Interviewer: The target is Chromosomal replication initiator DnaA C-terminal domain-containing protein: MEVVSKLVDKVCEKYTVSKHDIFSKGRTRDVVRARSIIYNLLYEGYNVSLSSMARLFNQDHTTIIHSLRNKQDKKNYWGVENSIWEEFEELKQSTF

The starting antibody Fv, numbered sequentially along each chain, is: VH: QVQLQESGPGLVKPSQTLSLTCSFSGFSFSTQFVEVGWIRQPSGKGLEWLAYIDYEDDKQYNPSLKSRLTISKDTSKNQVSLKITSVTAADTAVYFCARMRLLTIEYWGQGTLVTVSS VL: DIQMTQSTSSLSASVGDRVTITCRASQRIKKLLAWYQQKPGKAVKLLIYYADRLQSGVPSRFSGSGSGTDYTLTISSLQQEDFATYFCQQSYDYALTFGQGTKLEIK

Designer: All structures and binding outcomes here are computer predictions, not measurements.

Interviewer: Light R53, in CDR-L2, hydrogen-bonds to target N70 and the backbone of R69. How would you tag the light R53W mutant: better, worse or tie?

Designer: Far worse, by prediction. The mutant has no reliable pose, so its contacts are unknown. Tryptophan's bulky double ring may be unable to reproduce those hydrogen bonds.

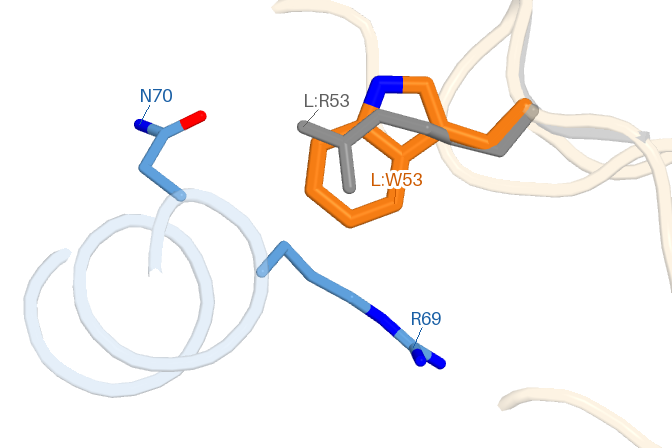
Light R53W is laid onto the earlier pose near target R69 and N70, with the old side chain gray, the new one orange and target residues blue. Dashes in these pictures mark polar contacts in a single prediction; the text follows the consensus of the predictions, so the two can differ.

Interviewer: Heavy T104, in CDR-H3, just grazes target R69. Say we introduce T104S. Gain, loss or no real change in binding?

Designer: A large predicted loss, with no dependable placement on the target. So faint a contact doesn't explain it, though threonine's methyl group might help shape the loop.

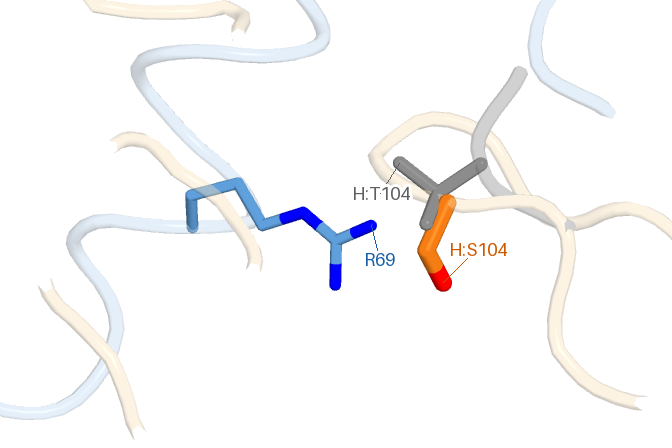
Heavy T104S is laid onto the earlier pose beside target R69.

Interviewer: Next door, heavy L103 rests against target L50. Is L103I deleterious to binding?

Designer: Yes, it is predicted to be, and the pose becomes uncertain. Isoleucine is similarly hydrophobic but branches closer to the backbone, so shape probably matters here.

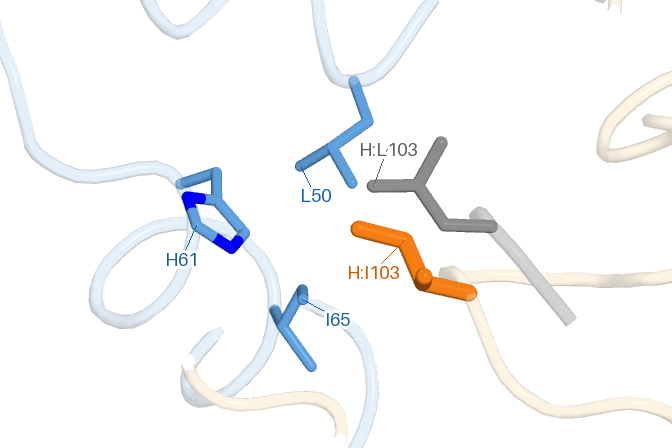
Heavy L103I is shown with target L50, H61 and I65.

Interviewer: Light S91, in CDR-L3, only brushes target H61. Tell me what S91F does to affinity.

Designer: It lowers the predicted affinity, and no clear binding arrangement emerges. There may be too little room for a ring where serine sits.

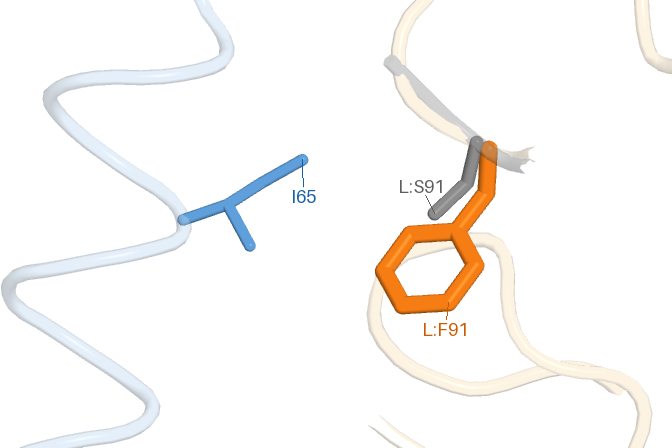
Light S91F is shown with target I65.

Interviewer: Light K30, in CDR-L1, makes marginal contact with target H66. Is the K30H mutant going to bind worse?

Designer: No, about equally in the prediction, so the start remains the running best. Histidine also just skims H66, while heavy Y55 picks up packing against target N47. Neither side chain at light 30 seems to contribute much.

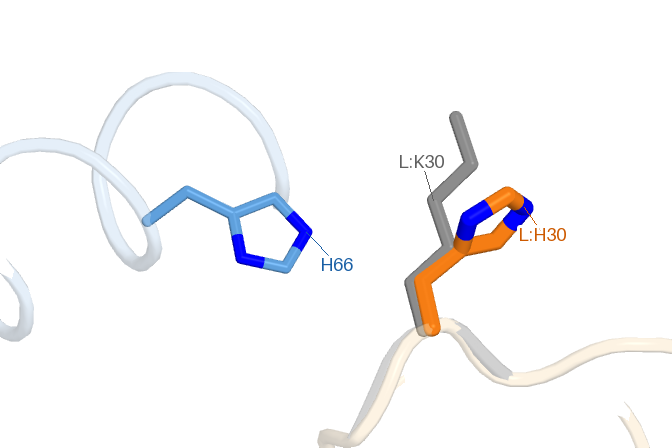
Light K30H is shown with target H66.

Interviewer: Light Y49, a framework residue, lies against target R69. Is Y49W better, worse or a tie?

Designer: Much worse, as modelled, and without a trustworthy pose. An aromatic face suits arginine, but the larger ring may not fit this spot.

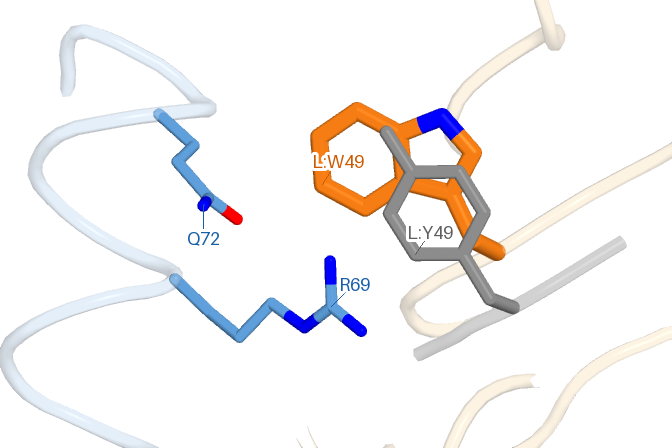
Light Y49W is shown with target R69 and Q72.

Interviewer: Heavy R101, in CDR-H3, hydrogen-bonds to target Y43 and, through its own backbone, to R69. Suppose we make R101Y. Gain, loss or no real change?

Designer: A predicted loss. Tyrosine keeps the backbone bond and packs against Y43 and R69, but the hydrogen bond to Y43 goes. Elsewhere, heavy T104 gains a hydrogen bond to target R69, and light Y50 stops packing against target H66. The ring apparently cannot make up for arginine's polar, charged tip.

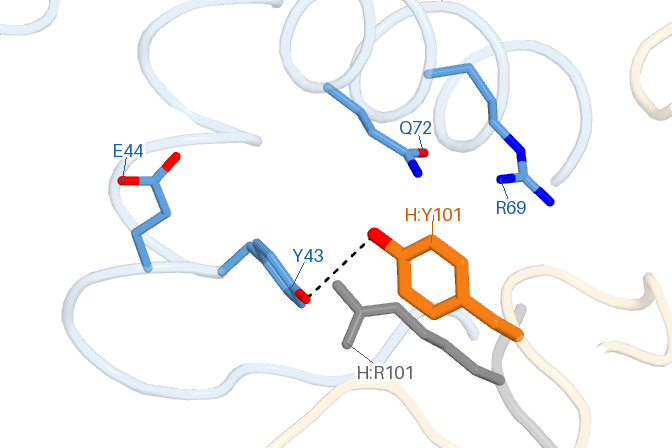
Heavy R101Y is shown with target Y43, E44, R69 and Q72.

Interviewer: Take that same heavy R101, bonded to target Y43 and R69. Is R101D deleterious?

Designer: Yes, severely so in the prediction, with no settled pose. Aspartate is short and reverses the charge near target E44, so lost reach and repulsion could both contribute.

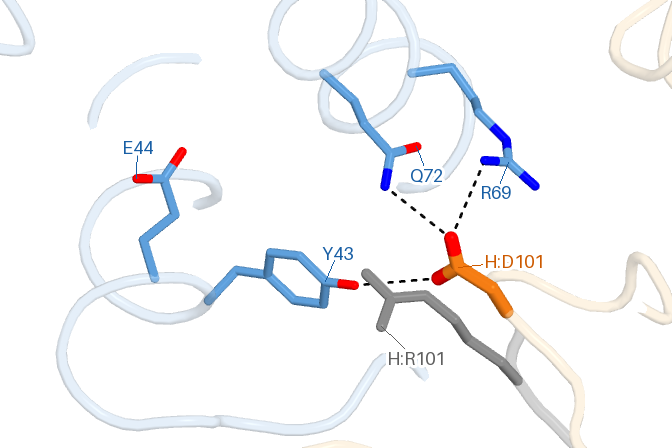
Heavy R101D is shown with target Y43, E44, R69 and Q72.

Interviewer: Back to light S91 and its faint contact with target H61. What does S91Q do to affinity?

Designer: It sharply lowers the expected affinity and leaves the placement unresolved. Polar glutamine and nonpolar phenylalanine both fare badly, which suggests a size limit.

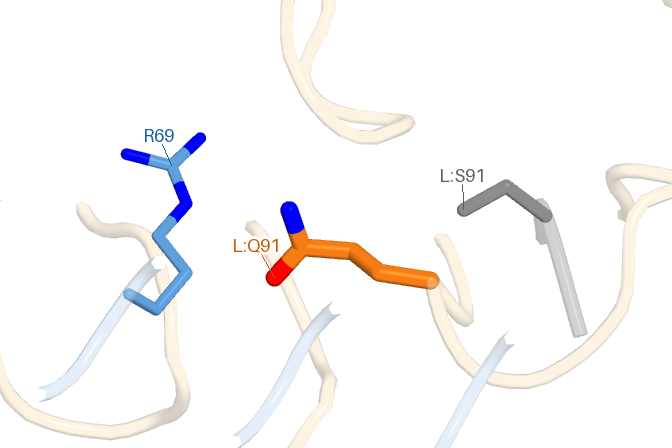
Light S91Q is shown with target R69.

Interviewer: Heavy L102, in CDR-H3, nestles against target Y43, L68 and R69. Will the L102A mutant bind worse?

Designer: Yes, it is predicted to bind far worse, and its contacts cannot be assigned reliably. Alanine probably leaves a gap where leucine covers a largely hydrophobic patch on the target's helices.

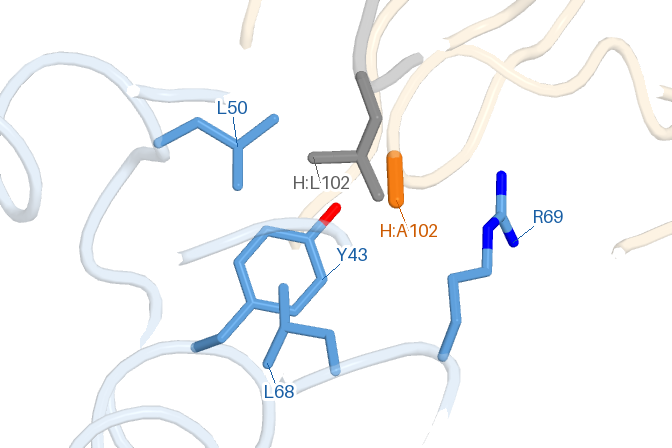
Heavy L102A is shown with target Y43, L50, L68 and R69.

Interviewer: Heavy F33, in CDR-H1, leans on target loop residues V48 and S49. Would you call F33P better, worse or a tie?

Designer: Better, by prediction, and it becomes the running best. Proline packs against target Y43 and hydrogen-bonds to it through the binder's backbone. Heavy Y55 gains packing with target N47, heavy T104 a hydrogen bond to target R69, and light R53 packing with target K75. The compact, rigid residue may let the whole binder seat more favorably.

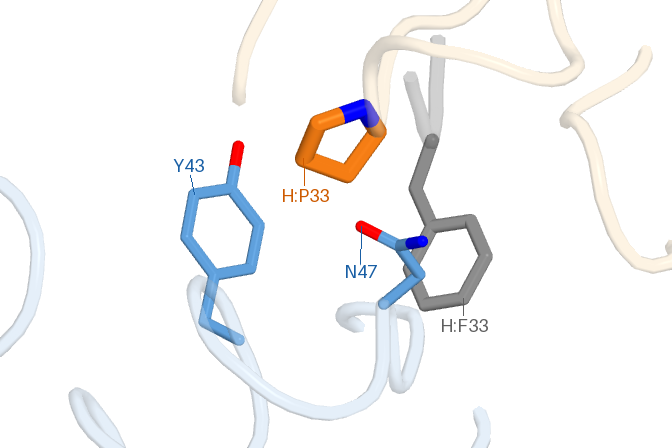
Heavy F33P is shown near target Y43 and N47, with the old binder laid onto the new pose.

Interviewer: With F33P kept, heavy L102 touches target Y43, L50, I65, L68 and R69. Say we put in L102D. Gain, loss or no real change?

Designer: A computed loss. The binder adopts a different pose, where aspartate forms a salt bridge and a backbone hydrogen bond with target R29 and packs against K75 and W78. A charge is probably unwelcome on the original hydrophobic patch, and the new contacts don't appear to compensate.

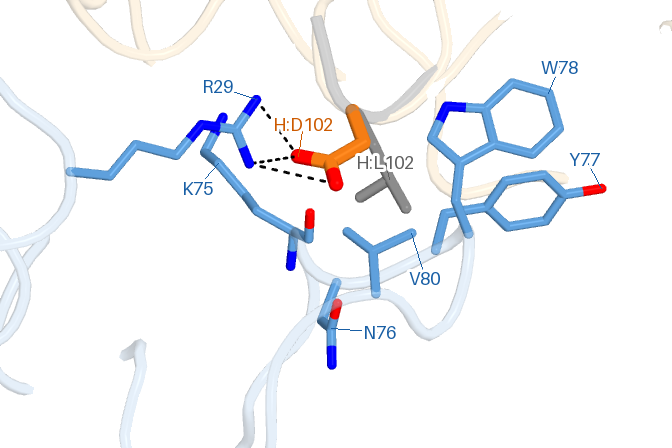
Heavy L102D is shown near target R29, K75 and W78, with the old binder laid onto the new pose.

Interviewer: In the running best, light R53 hydrogen-bonds to the backbone of target R69, packs against D73 and K75, and forms a salt bridge with D73. Is R53Y deleterious?

Designer: No, it is predicted to be advantageous, and it joins heavy F33P in the running best. Tyrosine hydrogen-bonds to the backbones of target R69 and K71 and rests against K71. Light Y50 gains packing with target R69, while heavy T104 loses its bond to R69 and light Y49 its contacts with target D73. Tyrosine's hydroxyl can both donate and accept hydrogen bonds, which may explain its edge over tryptophan, although the tryptophan mutant also lacks heavy F33P.

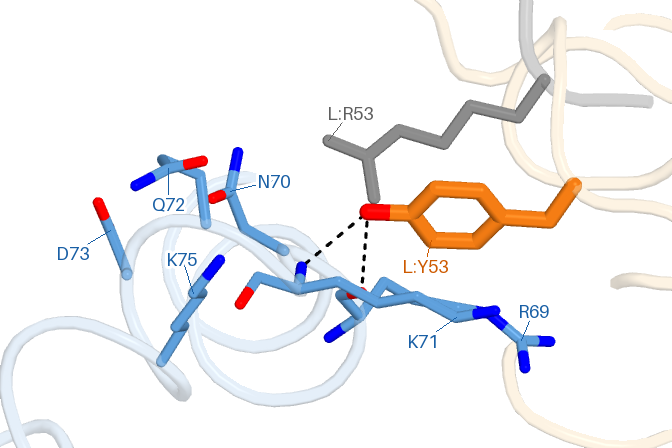
Light R53Y is shown with target R69, K71, D73 and K75.

Interviewer: Heavy L102 still sits among target Y43, L50, I65, L68 and R69. Tell me what L102K does to affinity.

Designer: It greatly lowers the modelled affinity, and no convincing pose remains. Taken with alanine and aspartate, this suggests the position needs hydrophobic bulk without a charge of either sign.

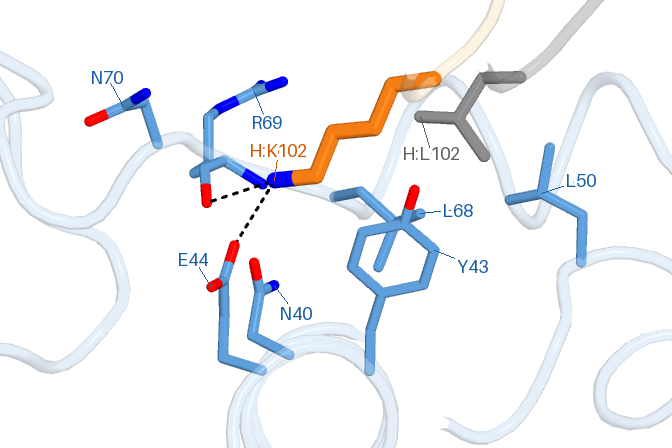
Heavy L102K is shown with target Y43, L50, L68 and R69.

Interviewer: Heavy Y55, in CDR-H2, has no consistent target contact in the running best. Is the Y55N mutant going to bind worse?

Designer: No, it is expected to bind better, and the mutation is kept. Asparagine hydrogen-bonds to the backbone of target N47. Heavy D54 gains a hydrogen bond to target S49, heavy E56 gains one to the S49 backbone, and light L32 picks up packing with target H66. A smaller polar side chain may let CDR-H2 settle closer to the target loop.

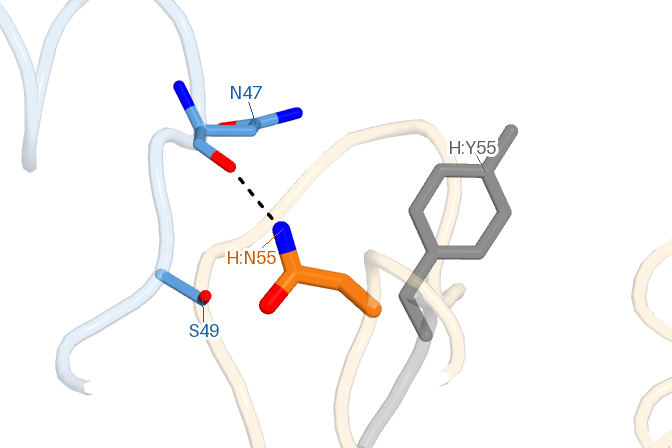
Heavy Y55N is shown with target N47 and S49.

Interviewer: Which design ranks highest overall?

Designer: The one carrying heavy F33P, heavy Y55N and light R53Y, predicted to bind far better than the start: VH: QVQLQESGPGLVKPSQTLSLTCSFSGFSFSTQPVEVGWIRQPSGKGLEWLAYIDNEDDKQYNPSLKSRLTISKDTSKNQVSLKITSVTAADTAVYFCARMRLLTIEYWGQGTLVTVSS VL: DIQMTQSTSSLSASVGDRVTITCRASQRIKKLLAWYQQKPGKAVKLLIYYADYLQSGVPSRFSGSGSGTDYTLTISSLQQEDFATYFCQQSYDYALTFGQGTKLEIK

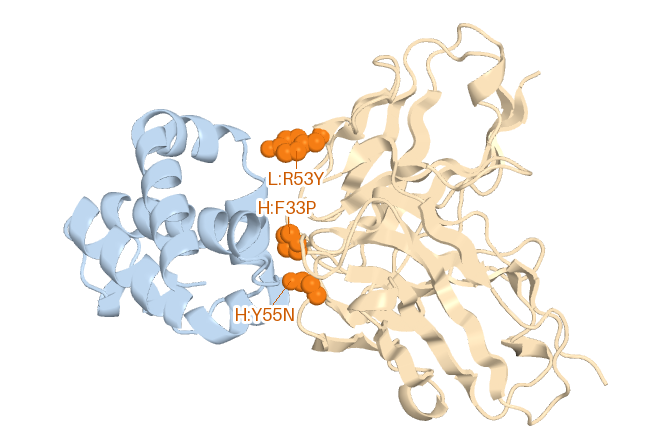
The final complex shows the target in pale blue and the binder in pale orange, with the side chains at heavy F33P, heavy Y55N and light R53Y as orange spheres.

Interviewer: So what does this target want from a binder?

Designer: The predictions favor a hydrophobic center, with leucine at heavy 102 against target Y43, L50, I65, L68 and R69, and another at heavy 103 against L50. Beside them they favor arginine at heavy 101, which forms a salt bridge with target E44 in the final model.

Around that center, they favor proline at heavy 33 against target Y43 and a small hydrogen-bonding residue, asparagine, at heavy 55 facing target N47. Tyrosines suit light 49 and 53, along target R69 to K71. Acidic heavy D54, E56 and D58 meet target S49, S52 and R55, and light L32, Y50, Y92 and Y94 line the target helix around H61 to H66, though no mutant tests those positions.

The predictions argue against shrinking or charging heavy 102, putting tyrosine or aspartate at heavy 101, enlarging light 91, or placing tryptophan at light 49 or 53. Even the conservative heavy L103I and T104S are disfavored, the latter strongly, so CDR-H3 probably needs to keep its shape as well as its chemistry.